Designing a minibinder against a stress-response A/B barrel protein

A tryptophan on one of the target's strands was the most distinctive residue of the site, which otherwise consisted largely of helical surface mixing small nonpolar side chains with charged ones. The target was a stress-response A/B barrel domain-containing protein from Actinomycetes, and the binder was a helical protein of 76 residues. All complexes were modeled, so the structures and outcomes are predictions rather than measurements.

Target sequence: MTIRHIVLFKLKSGIEPDDPRVLSAMAMSRSHGKHIDEIQEWWAGPDVSRRDISYDFAVEGVFADMDAVARYAVHAHHQQGVALWRELATWVVVDLDERFAAQETD

Starting binder: MSAREIKEKFLRRFESIESNVRSLAEQLAADGDVAEPESLVSSYRRVLAALRSDDPDQDEAAVRAALRFALRWFAQ

In the starting model, the binder's first helix ran from target R71 and V74 to target R86, and its third helix lay against the target's surface from M66 to A70. Its last residue, Q76, reached the tryptophan, target W91. Each candidate was compared with the parent sequence, the best design up to that point. Edits always refer to the binder.

1. The edits I17F and Q76V made binding less likely, by the model. In the parent, I17 had rested on target V74 and A76, while Q76 had hydrogen-bonded through backbone to target H5, Y72 and H78. The candidate had no reliable pose, so the effects of a bulkier residue in the helix and a smaller one at the tail could not be separated.

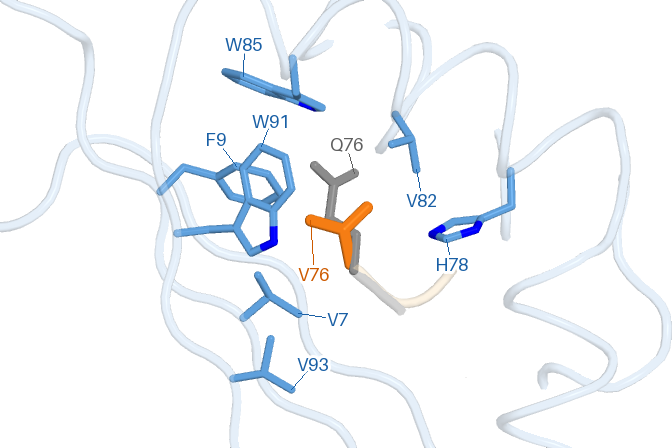
Q76V near target F9, H78, V82, W85 and W91, with the old side chain in gray, the new one in orange and target residues in blue. Each close-up shows one of several predicted models, with close polar atoms joined by dashes; the text counts only contacts that most of the models share.

2. With R13F and F74Q, the candidate underperformed badly in silico and could not be placed with confidence. Binder R13 had formed a salt bridge with target E38 and a hydrogen bond to the backbone of target R71, neither of which a phenylalanine side chain can make. Binder F74 had covered target A73, V74 and Q79, a patch that glutamine probably suited less well. Either edit could have been responsible.

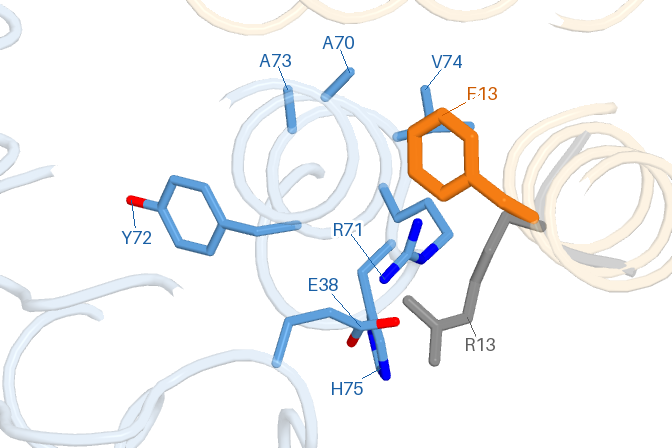
R13F near target E38, R71, V74 and H75, with the variant laid onto the earlier design's pose.

3. The pair K9A and F14W was computed to be unfavorable. Binder K9 had lain along target R71, and binder F14 against target V74. Alanine may have offered too little surface or tryptophan too much, but the model gave no dependable complex in which to check.

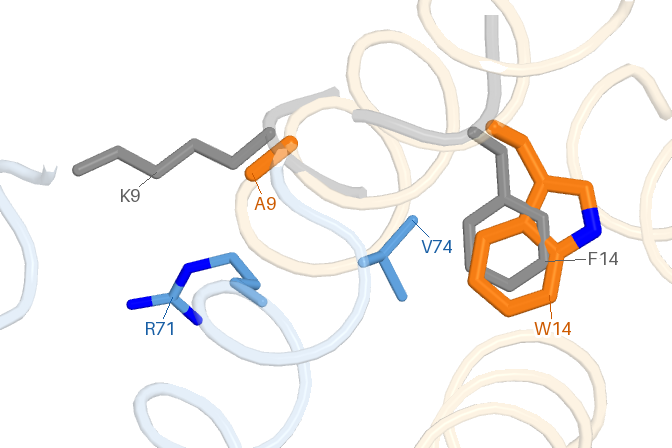
K9A and F14W beside target R71 and V74.

4. Q27H left predicted binding about the same. Histidine leaned on target R86 as glutamine had, apparently exchanging one polar neighbor of the arginine for another. The parent sequence was retained.

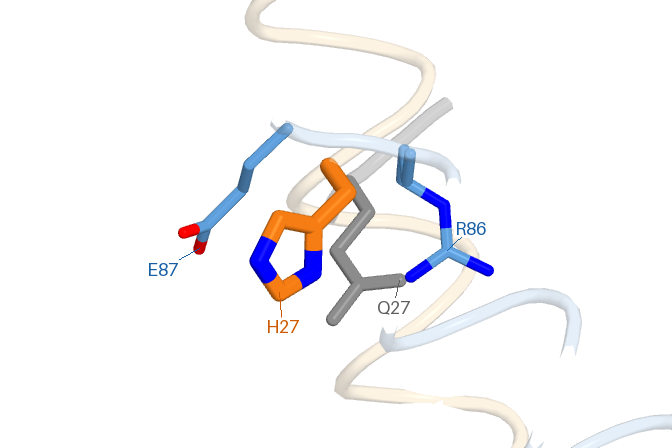
Q27H beside target R86 and E87.

5. The candidate carrying Q27I was predicted to bind more weakly, and its pose was uncertain. Unlike glutamine and histidine, isoleucine is branched near the backbone and has no polar side-chain atoms, which may have made it a poor partner for target R86.

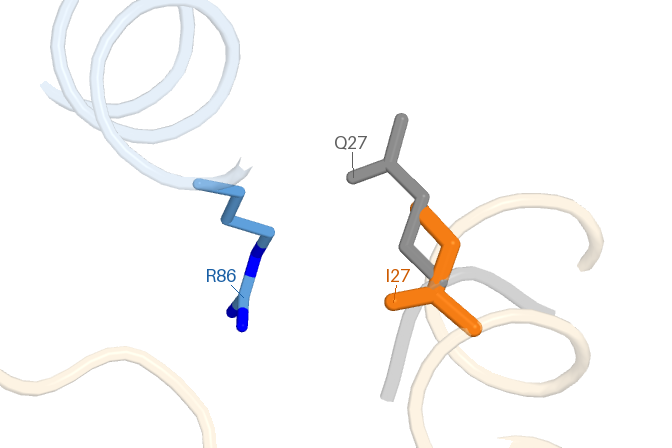
Q27I beside target R86.

6. L67T outperformed the parent in silico. Leucine had only pressed against the acidic target D67, whereas threonine hydrogen-bonded to it and also touched target A70. A hydroxyl plausibly suited the carboxylate better than a hydrocarbon did. Elsewhere, binder K9 gained salt bridges to target D37 and E38, and binder F10 reached target V74. This candidate became the parent sequence.

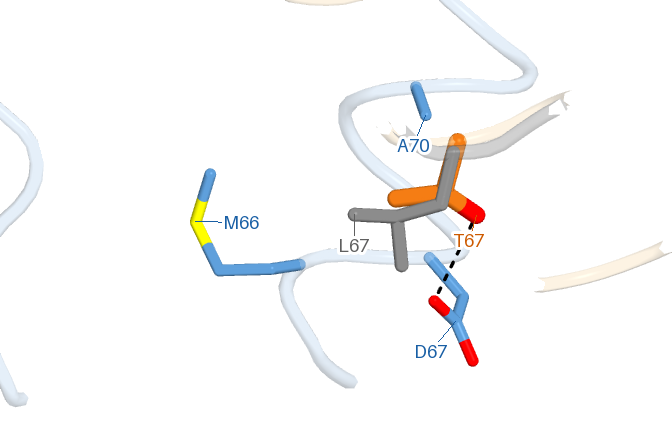
L67T with target M66, D67 and A70.

7. L24Y was computed to be roughly neutral. Leucine had only grazed target R86, while tyrosine lay against both R86 and target V82. However, binder R13 lost contact with target V74, and binder K9 came close to the like charge of target R71. These shifts may have offset the added packing, and the edit was not kept.

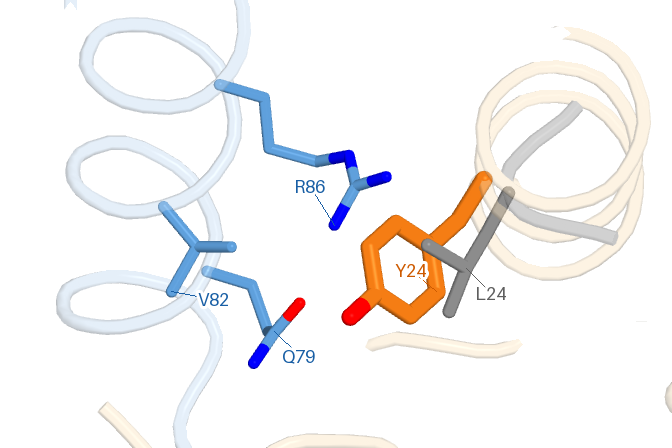
L24Y with target Q79, V82 and R86.

8. Together, R13A and Q76R were predicted to weaken binding. Alanine gave up the arginine's salt bridges to target D37 and E38 and its hydrogen bond to target R71. At the tail, R76 made a backbone hydrogen bond to target W91 but lost the glutamine's hydrogen bonds and its packing among target F9, V82, W85 and W91. Both regions were disturbed, so the cost could not be assigned to one.

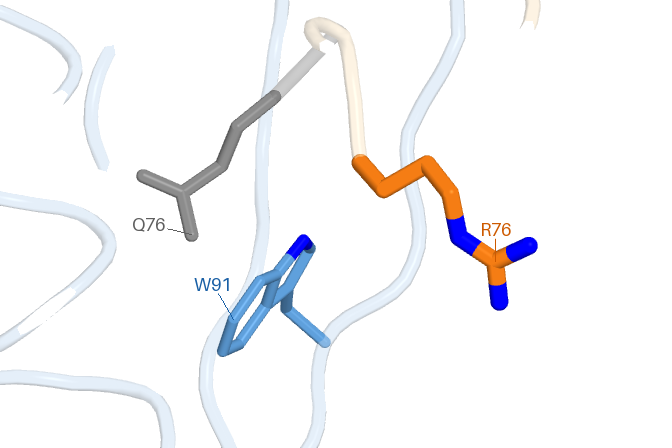
Q76R near target W91, with the old binder laid onto the new pose.

9. Q27R with T67K performed on a par with the parent in silico and was not carried forward. Binder K67 replaced the threonine's hydrogen bond with a salt bridge to target D67. Binder R27 still lay against target R86 but brought positive charge beside it, and binder K9 lost its salt bridges. Gains and losses may have canceled.

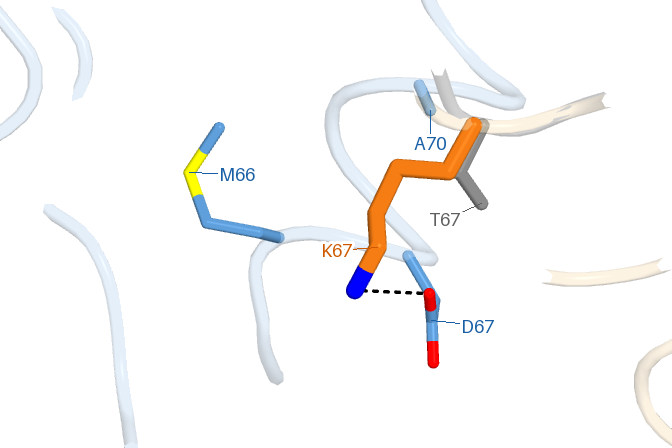
T67K with target M66, D67 and A70.

10. Combining I6V, K9L, L24I and F74Q made the binder far less likely to bind, by the model, and no credible pose emerged. Binder I6 and L24 had been at the fringe of the interface, whereas K9 had paired with target D37 and E38, and F74 had covered target A73, V74 and Q79. F74Q was shared with candidate 2, which made loss of the ring a suspect, though it was never tested alone.

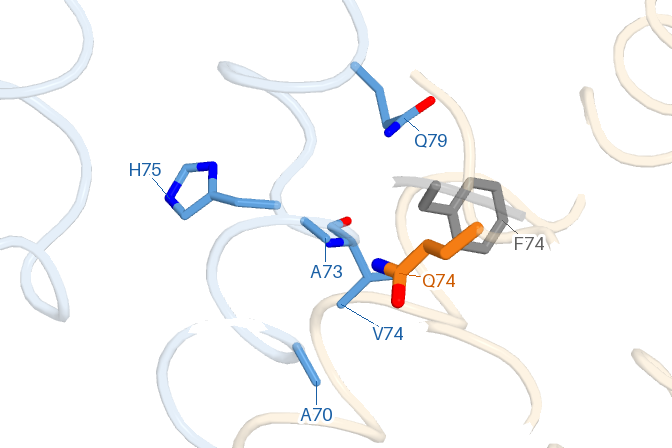
F74Q near target A73, V74 and Q79, with the variant laid onto the earlier design's pose.

11. N20F and Q76I yielded a candidate predicted to bind more tightly. Asparagine had made no lasting contact, but phenylalanine reached target Q79 and Q80, extending the surface covered by the first helix. Binder I76 kept backbone hydrogen bonds to target Y72 and H78 and fitted against target V82 and W91, a setting suited to a nonpolar side chain. The pair shared the credit, and both entered the parent sequence.

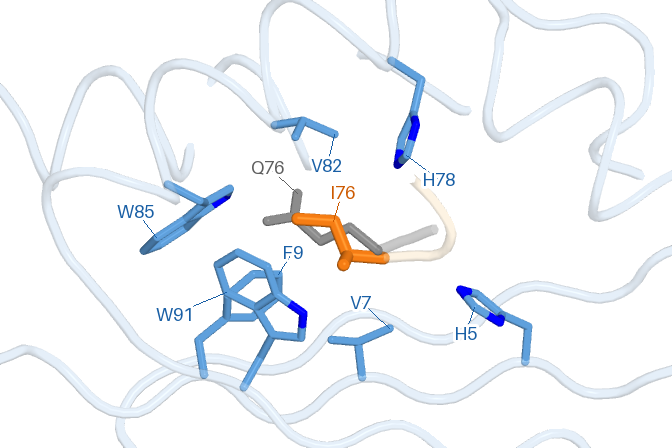
Q76I among target H5, F9, H78, V82, W85 and W91.

12. R13N with F20L was computed to be strongly unfavorable. Asparagine preserved the hydrogen bond to the backbone of target R71 but, being short and neutral, lost the salt bridges to target D37 and E38. Leucine touched target Q79 without reaching Q80, and binder I17 came away from target A76 and Q79. The shorter side chains together seemed to loosen the first helix's hold.

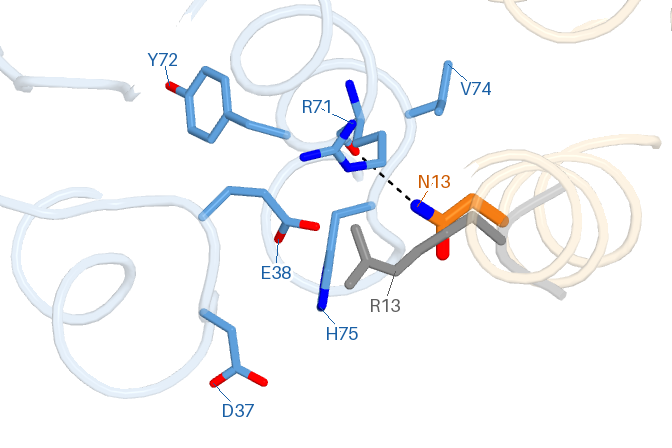
R13N with target D37, E38, R71, V74 and H75.

13. L24Y, applied to the current parent, underperformed by a wide margin in silico. Tyrosine again added target V82 to the leucine's contact with target R86, but binder F20 lost target Q80. The rings, one helical turn apart, may have competed for room, although so small a change in contacts did not explain the size of the drop.

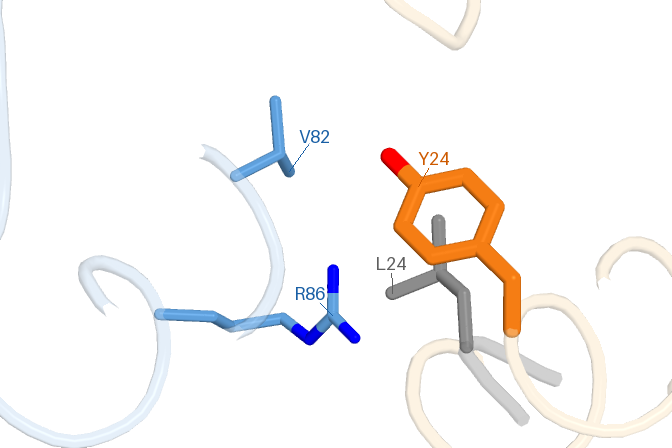
L24Y with target V82 and R86.

14. The edits K9L and F10M made binding more likely, by the model. Leucine gave up the lysine's salt bridges to target D37 and E38, but also removed a positive charge from beside target R71. Methionine kept the phenylalanine's contacts with target R71 and V74 while losing target A70. Relief of repulsion was a possible cause, though the contacts mostly showed losses and neither edit was isolated. Both were carried forward.

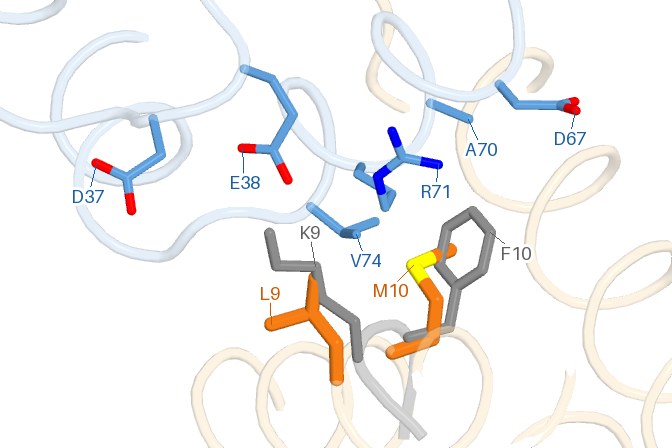
F10M and K9L near target D37, E38, A70, R71 and V74.

15. The candidate with F14Y, A70E, W73D and I76L was predicted to bind much more weakly, and the model could not settle on a pose. Binder F14 had rested on target V74, binder A70 on target A70 and V74, and binder I76 on target V82 and W91; binder W73 had no persistent target contact. Forcing glutamate against small nonpolar residues was one plausible problem among several.

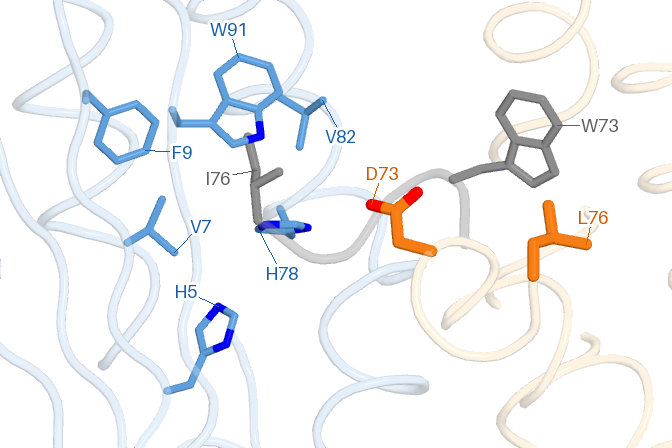
I76L and W73D with target H5, F9, H78, V82 and W91, the variant laid onto the earlier design's pose.

16. M1Q, M10Y, L24Y and A35G were together computed to be favorable, giving a new parent sequence. Binder positions 1 and 35 made no steady target contact before or after. Y10 took over the methionine's contacts with target R71 and V74, Y24 lay against target R86, and binder L9 settled onto target R71. Aromatic rings can pack well against arginine, but the contacts changed too little to explain the gain. L24Y had now been neutral, costly and part of an improvement, so its effect appeared to depend on the surrounding sequence.

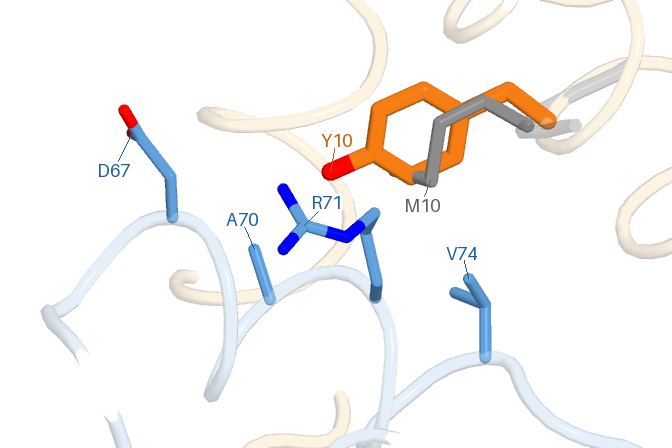
M10Y with target D67, A70, R71 and V74.

17. F14Q with S16Q fell far below the parent in silico. Binder position 16 only brushed target A76 with either side chain, but Q14 lost the phenylalanine's contact with target V74. Binder R13 also slipped off target V74 and H75, and binder I17 off target A76. The ring was the likelier loss, since it may have helped seat its neighbors.

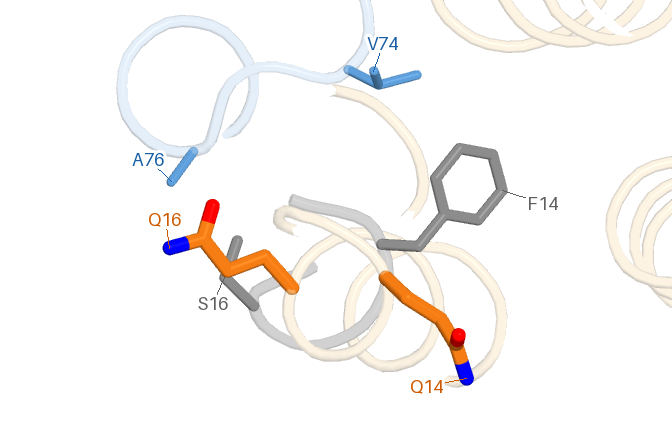
F14Q and S16Q near target V74 and A76.

18. I76M made no appreciable difference to predicted binding. Methionine kept the isoleucine's contacts, reached target F9 and W85 as well, and added a backbone hydrogen bond to target H5. The extra contacts brought no computed benefit, perhaps because a flexible side chain costs more to immobilize, and isoleucine stayed.

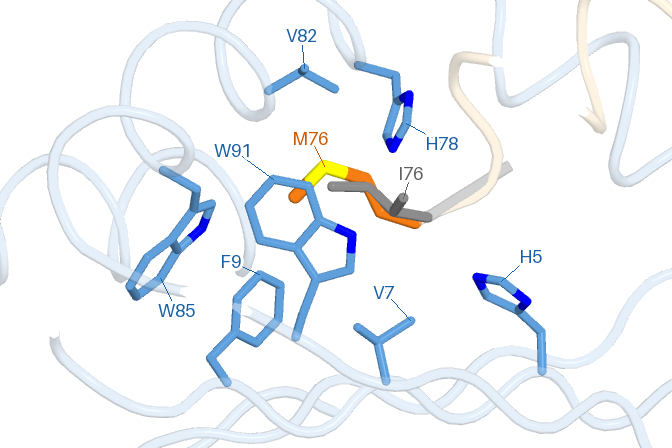
I76M among target H5, F9, H78, V82, W85 and W91.

The best design was candidate 16, which carried M1Q, K9L, F10Y, N20F, L24Y, A35G, L67T and Q76I relative to the start. It far outperformed the starting binder in silico, and its interface was modeled with confidence.

Final binder: QSAREIKELYLRRFESIESFVRSYAEQLAADGDVGEPESLVSSYRRVLAALRSDDPDQDEAAVRAATRFALRWFAI

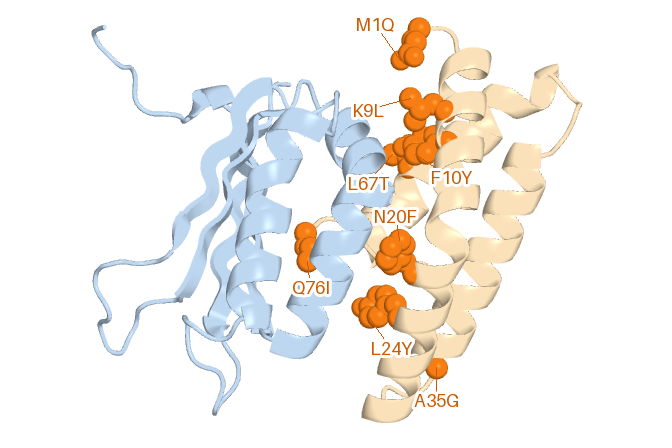
The whole final complex, with the target in pale blue, the binder in pale orange and the side chains that differ from the start as orange spheres.

For this target, the predictions favored a first helix that held R13 against target E38 and the backbone of target R71, with binder Y10, F14 and I17 gathered around target V74 and binder F20 covering target Q79, Q80 and A83. Beside target R71, leucine at binder position 9 with methionine or tyrosine at position 10 fared well. Beside target R86, glutamine or histidine suited binder position 27, while tyrosine at position 24 depended on context.

At the binder's other end, the predictions preferred threonine to leucine at position 67, near target D67, although its hydrogen bond was absent from the final model. The best design kept binder A70 and L71 against the target's helix and binder F74 on target A73 and Q79. Isoleucine or methionine at position 76 served equally against target V82 and W91, with backbone hydrogen bonds to target Y72 and H78.

The predictions argued against isoleucine at binder position 27 and against replacing binder R13, F14 or F74, though those replacements were only tested alongside other edits. They also gave no reason to pursue added contacts for their own sake, since a candidate could gain contacts without improving, or improve while losing salt bridges.